Redesigning a minibinder against a DUF6665 family protein

The target, from Pelagibacterium: MTLRDSLDLIKAVNPEGGQAVLEHEILAERASSLNAAEARVQKTMAALHAENGDRPTLLADAREAVWAYFVQRELVGFRRHQDVIAAFNIPREVLNGLGMVRR

The starting binder, 71 residues long: MSRLRRRRHRQLRTRREARRFLREVLREFREEGVSEELLEDMREVGMEAFKREPMSETALLAVVLMYLRAQ

Predicted starting complex, target first:
């Protein structure tokens, strides 16, 4: 538990609690960000698998989308990604290039 | 492979679908010993988030997991 979590725990217990409403809005915002990142992975995977366009660009876009998605997943508490790698058919070529500098 | 990890990552389109998904998820947490009081709170938080913006099963699960961990 972080220091911030400790301070917010006292506020979350308080029944006068605008903090409880704020906490739920933060959860909703993080879920919205994760949902958007997931949609972008699906879009870039579809484009990559269809070979619709310039392959180096498709691959770079896919790598950026997957990287951002994994970051968002880790922020919300998911520690492993194998289920989504399988579900979205993310190829090894994309995974091997995560974090590459884009030209 | 855990039962939660076997779920498909489909878009939930209605509040009815979200409630059904949450019921399935919360059943698994109940089996792991989470109290009925906390399960009801998790359900309410999840439905509140879904009403603001429909989301995928993964995103809704993330809401529930973040809430549980903050307890």
């Amino acid at each position: 538990m972080t220091l911030r979590d400790s301070l917010d725990l006292i506020k979350a217990v308080n029944p006068e609690g605008g903090q409880a409403v704020l906490e739920h809005e933060i959860l909703a915002e993080r879920a919205s960000s994760l949902n958007a990142a997931e949609a972008r992975v699906q879009k870039t995977m579809a484009a990559l698998h269809a070979e619709n366009g310039d392959r180096p660009t498709l691959l770079a876009d896919a790598r950026e989308a997957v990287w951002a998605y994994f970051v968002q997943r880790e922020l919300v508490g998911f520690r492993r990604h194998q289920d989504v790698i399988a579900a979205f058919n993310i190829p090894r070529e994309v995974l091997n290039g995560l974090g590459m500098v884009r030209r | 492979m855990s039962r939660l990890r076997r779920r498909r990552h489909r878009q939930l389109r209605t509040r009815r679908e979200a409630r059904r998904f949450l019921r399935e998820v919360l059943r698994e947490f109940r089996e792991e010993g989470v109290s009925e009081e906390l399960l009801e709170d998790m359900r309410e938080v999840g439905m509140e988030a879904f009403k603001r913006e429909p989301m995928s099963e993964t995103a809704l699960l993330a809401v529930v997991l973040m809430y549980l961990r903050a307890q």

The site is mostly helical. One stretch of the target presents polar H24, S32, N35 and E38 alongside nonpolar L27 and A31, and another supplies hydrophobic V76 and F78. The binder meets them with its third and fourth helices and its loops. Names such as F78 always mean target residues, while binder residues are given by position.

All structures and changes in binding here are computed, not measured. Each round alters the parent sequence, the best design so far.

1. After A to R at position 62 and M to V at position 66, does the binder bind more or less avidly? The alanine rests on target V76 and F78, the methionine on L27, R30 and V76. Far less avidly, the prediction says, and no reliable pose emerges. Arginine may crowd the hydrophobic patch, and valine may lack methionine's reach.

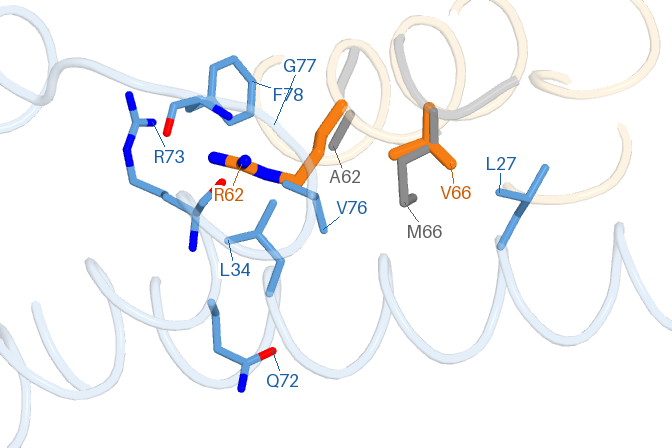
Positions 62 (A to R) and 66 (M to V) near target L27, V76 and F78, with old side chains gray, new ones orange and target residues blue. Dashes in these pictures mark polar contacts in a single prediction; the description keeps to bonds found in a majority of the models.

2. How is recognition affected by T to V at position 58 and A to K at position 59, which touch target F78 and N35 respectively? Predicted recognition suffers badly, leaving the binder's placement uncertain. Lysine may be too long for alanine's space.

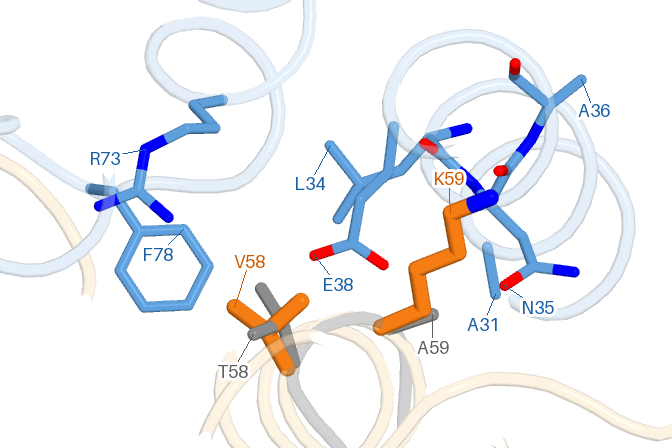
Positions 58 (T to V) and 59 (A to K) near target N35 and F78.

3. With A to K at position 49, which has no steady contact, and A to V at position 62, against target V76 and F78, would binding suffer? Yes, severely in the model, with no trustworthy pose. Even valine may be too bulky at position 62.

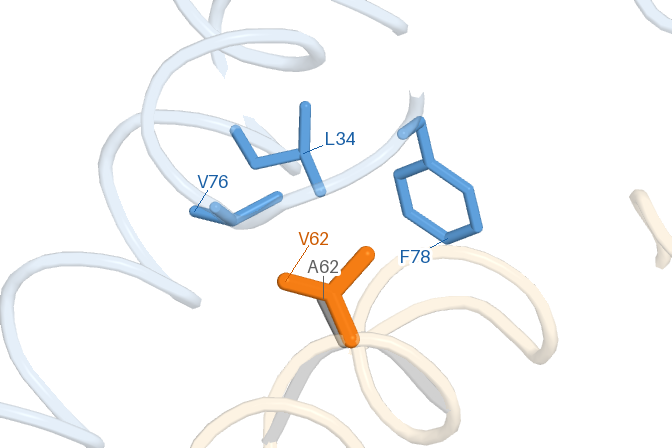
A to V at position 62, near target L34, V76 and F78.

4. Is affinity gained or lost with S to K at position 56 and L to F at position 61? The serine hydrogen-bonds to target N35 and E38, and the leucine leans on F78. Much predicted affinity is lost, and the pose is unresolved. Lysine could complement E38's charge, but the larger side chains may not fit.

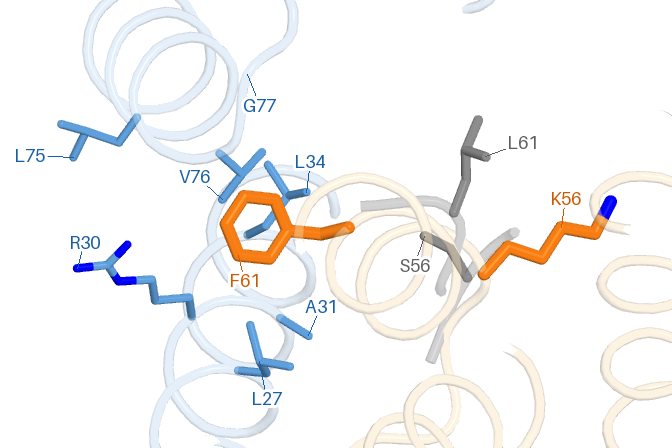
Positions 56 (S to K) and 61 (L to F), with target A31, L34 and V76.

5. How is binding affected by Q to M at position 11, which grazes target N35, and A to V at position 62, on V76 and F78? Very negatively, by prediction, with no dependable pose. Valine has now lost alongside different substitutions, which suggests crowding at position 62.

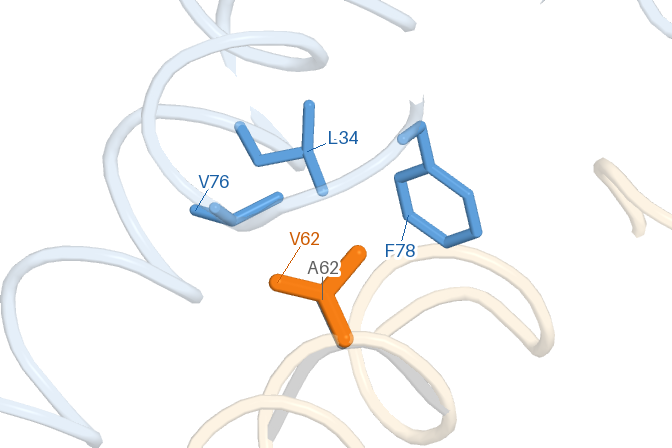
A to V at position 62, beside target V76 and F78.

6. After E to R at position 53, hydrogen-bonded to target S32, and A to R at position 59, against N35, is binding more or less avid? Far less avid, the model suggests. The contacts are uncertain, but position 59 may again be rejecting a long, charged side chain.

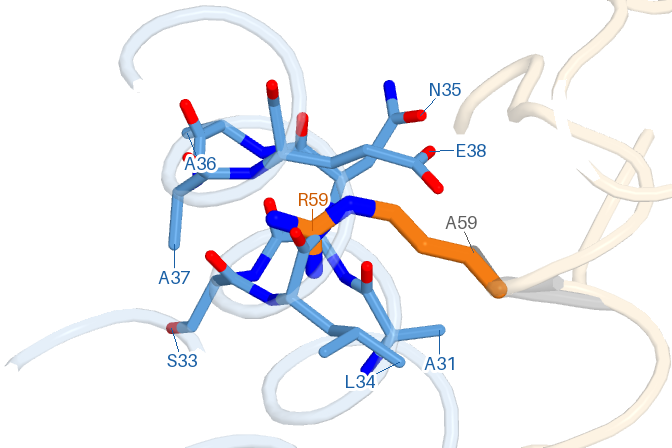
A to R at position 59, near target A31 and N35.

7. What happens to recognition with E to D at position 53, which bonds to target S32, and M to L at position 66, which spans L27, R30 and V76? It is predicted to suffer, and no clear pose forms. Both substitutions keep their chemical class, so reach may matter.

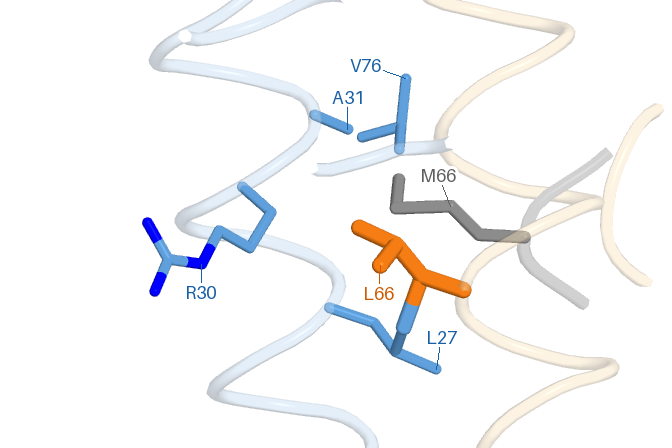
M to L at position 66, near target L27, R30 and V76.

8. With E to Y at position 48, hydrogen-bonded to target H24, and T to H at position 58, against F78, would binding suffer? No, predicted binding improves, and this becomes the parent sequence. Tyrosine lies against H24 and E25 and hydrogen-bonds to E25, while histidine bonds to E38. As the pose shifts, position 53 loses its packing on S32 and the arginine at position 52 gains a salt bridge to E29. Offering hydrogen-bond donors to these glutamates probably helps, though neither substitution is tested alone.

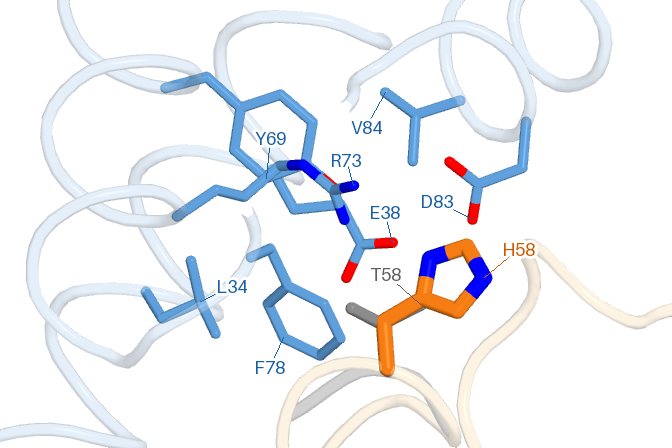
T to H at position 58, near target E38, R73 and F78.

9. Is affinity gained or lost with V to M at position 45, on target H24, and R to M at position 69, which brushes V76 and G77? Predicted affinity is lost. Position 45 now also reaches L27, and position 69 skims L7 and K11. The binder shifts and position 62 leaves V76, perhaps outweighing the added contact.

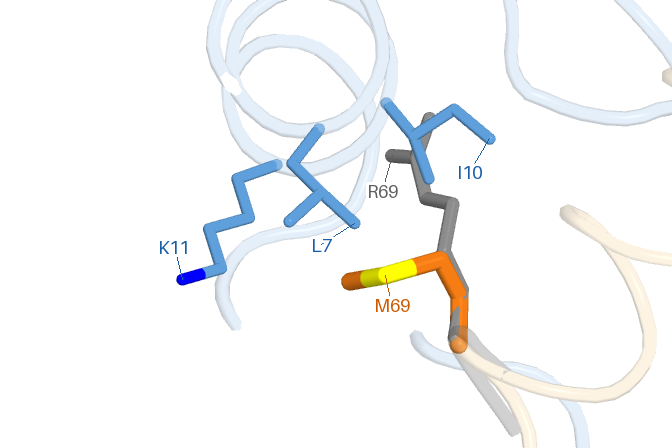
R to M at position 69, with target L7, I10 and K11.

10. How is binding affected by V to M at position 45, against target H24, and A to D at position 62, against V76? Negatively, in the model, with no settled pose. A carboxylate beside a hydrophobic patch is probably costly.

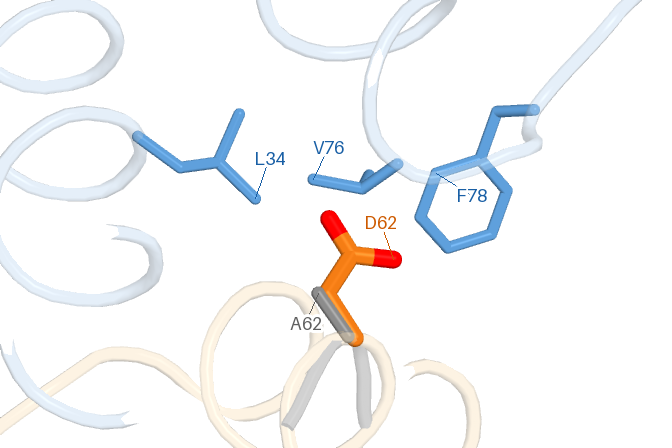
A to D at position 62, near target L34, V76 and F78.

11. After L to I at position 65, on target F78, and M to S at position 66, on L27, R30 and V76, is binding more or less avid? Much less avid, by prediction, and the binder cannot be placed reliably. Small, polar serine probably gives up methionine's hydrophobic coverage.

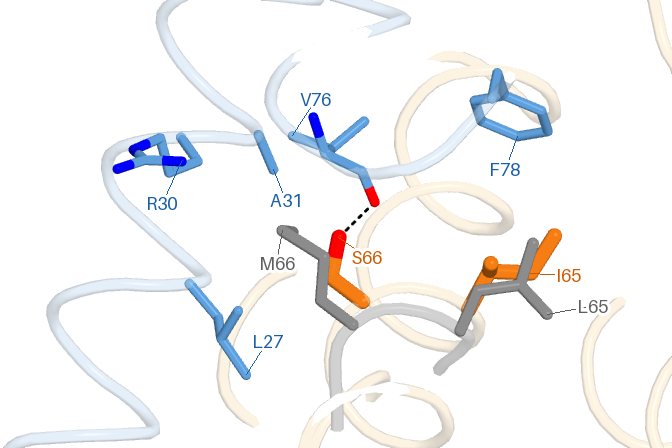
Positions 65 (L to I) and 66 (M to S) near target L27, V76 and F78.

12. How does recognition respond to R to D at position 52 and V to I at position 63? The arginine forms salt bridges with target E25 and E29, and the valine lightly meets L27 and A31. Computed recognition suffers greatly, with no credible pose. Aspartate probably turns attraction into repulsion.

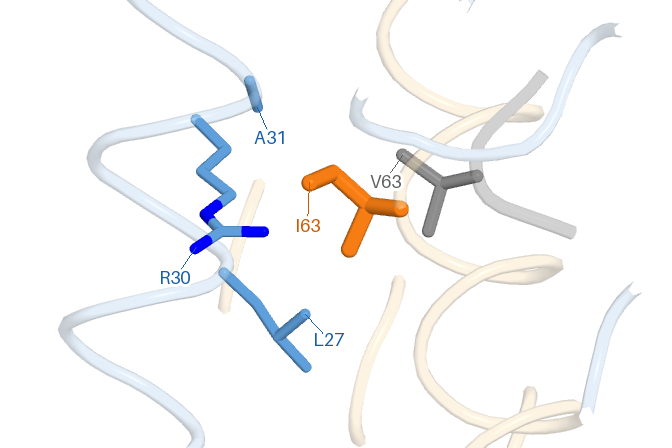
V to I at position 63, near target L27, R30 and A31.

13. With M to L at position 55, against target A31 and N35, and S to N at position 56, hydrogen-bonded to N35 and E38, would binding suffer? No, predicted binding improves greatly, and this becomes the parent sequence. Both positions keep their partners, but a shift settles position 9 against E38 and position 59 against A31. The loop may seat the binder better, though the contacts do not fully explain so large a gain.

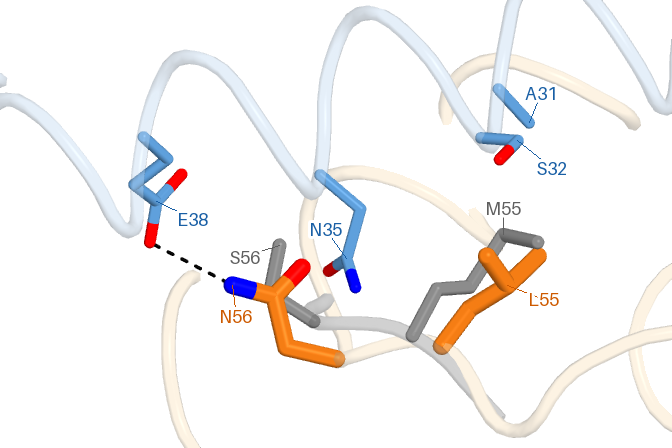
Positions 55 (M to L) and 56 (S to N) near target A31, N35 and E38.

14. Is affinity gained or lost with R to S at position 8, which has no lasting contact, and Y to I at position 48, on target H24 and E25? Predicted affinity falls steeply. Position 8 stays unengaged, while isoleucine only grazes H24 and loses E25. The missing ring and hydroxyl are the likelier cause.

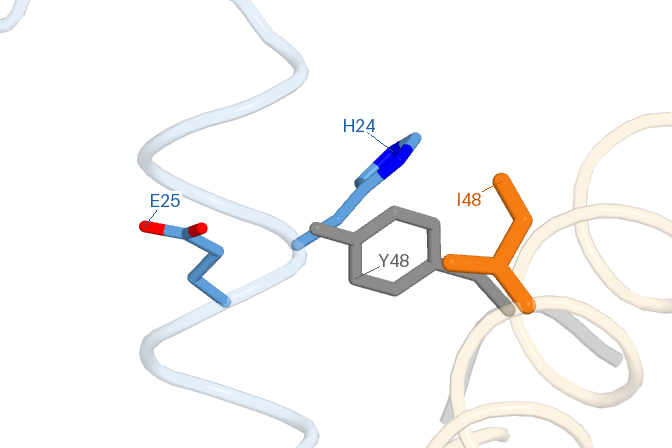
Y to I at position 48, near target H24 and E25.

15. How is binding affected by A to D at position 62, on target V76, and R to M at position 69, now hydrogen-bonded to V76's backbone? Very negatively, the model says. In a shifted pose, methionine meets G77 and F78, while aspartate touches L34 and F78 and forms a salt bridge with R73. Its closeness to the like-charged E38, along with the lost backbone bond, may outweigh that bridge.

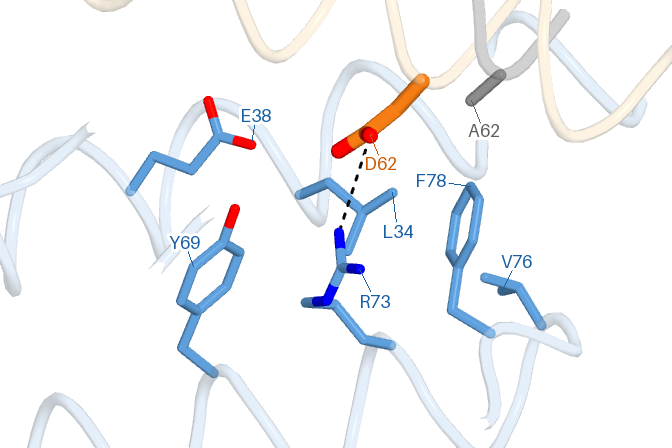
A to D at position 62, near target L34, E38 and R73.

16. After N to S at position 56, bonded to target N35 and E38, and R to M at position 69, bonded to V76, is binding more or less avid? Far less avid, as modelled. Serine keeps the same partners, but methionine finds no steady contact, and position 58 slips from L34 and R73. Either substitution could be unseating the binder.

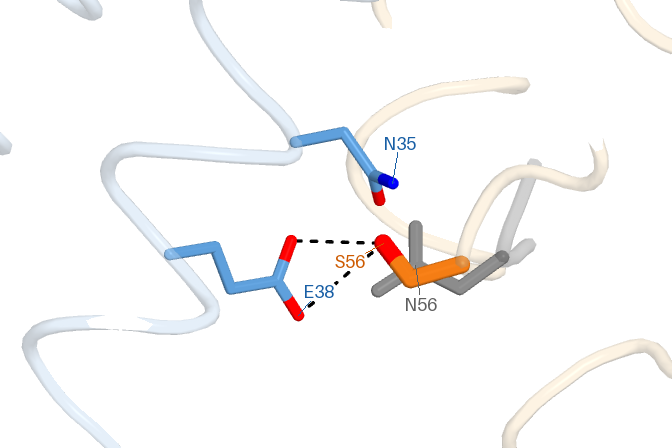
N to S at position 56, near target N35 and E38.

17. What becomes of recognition with A to K at position 62, on target V76, and L to I at position 65, on F78? It is predicted to suffer heavily, and the pose is uncertain. Crowding at position 62 is again plausible, though isoleucine's branching may contribute.

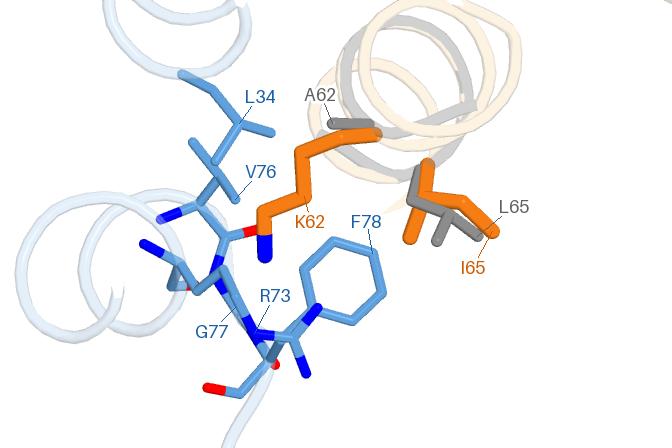
Positions 62 (A to K) and 65 (L to I) near target V76 and F78.

18. If this parent sequence takes V to M at position 45, on target H24, and R to M at position 69, bonded to V76, would binding suffer? Yes, greatly, by prediction. Position 45 adds L27 and A28, while position 69 merely brushes L7 and I10. The shift draws position 59 off A31 and position 62 off V76, apparently a poor trade.

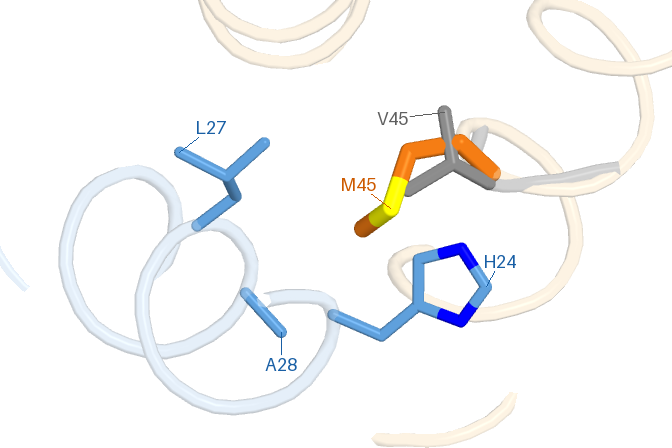
V to M at position 45, near target H24, L27 and A28.

19. Is affinity gained or lost with N to S at position 56, bonded to target N35 and E38, and R to E at position 69, bonded to V76? Predicted affinity drops sharply. Serine retains those bonds, but glutamate has no stable partner, and position 9 loses E38 and F88. Glutamate's side chain cannot donate a hydrogen bond to a backbone carbonyl, which may explain part of the loss.

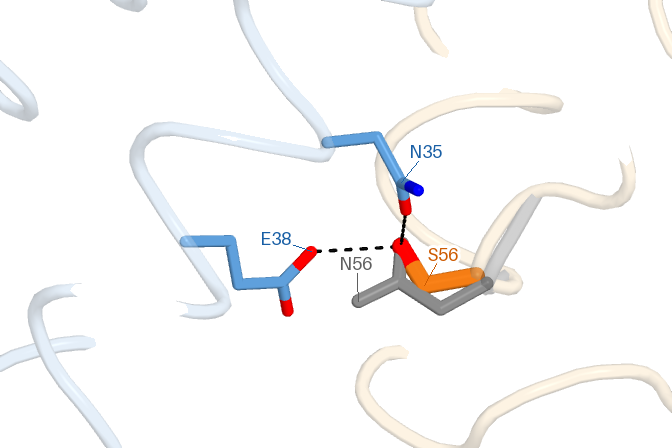
N to S at position 56, beside target N35 and E38.

The best design comes from round 13 and is predicted to bind far better than the start. It carries E to Y at position 48, M to L at position 55, S to N at position 56 and T to H at position 58.

Its sequence: MSRLRRRRHRQLRTRREARRFLREVLREFREEGVSEELLEDMREVGMYAFKREPLNEHALLAVVLMYLRAQ

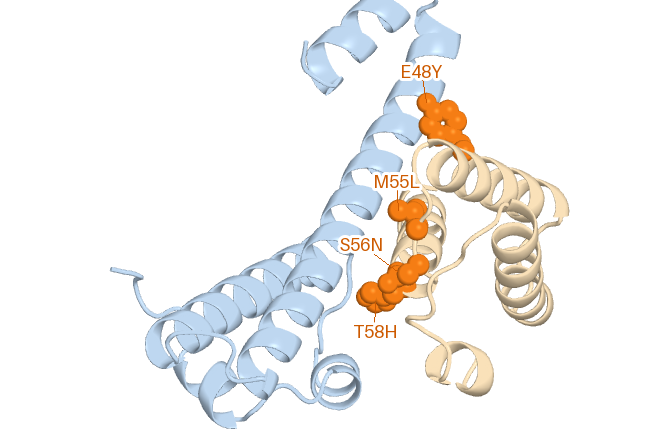
The final complex, with the target pale blue, the binder pale orange and side chains that differ from the start as orange spheres.

The predictions favor a binder that offers donors and positive charge to the target's glutamates: tyrosine at position 48 for E25 and neighboring H24, arginine at position 52 for E25 and E29, and histidine at position 9 and asparagine at position 56 for E38. Nearby, they favor leucine at position 55 against A31 and N35, and histidine at position 58 against L34 and F78, bonded to R73.

Over target L27, V76 and F78, they favor alanine at position 62, leucine at position 65 and a long, nonpolar methionine at position 66, with arginine at position 69 reaching V76's backbone. They disfavor bulk or charge at positions 59 and 62, an acid at position 52, and giving up the tyrosine at position 48 or the arginine at position 69. Because every round pairs its substitutions, each single-position preference remains an inference.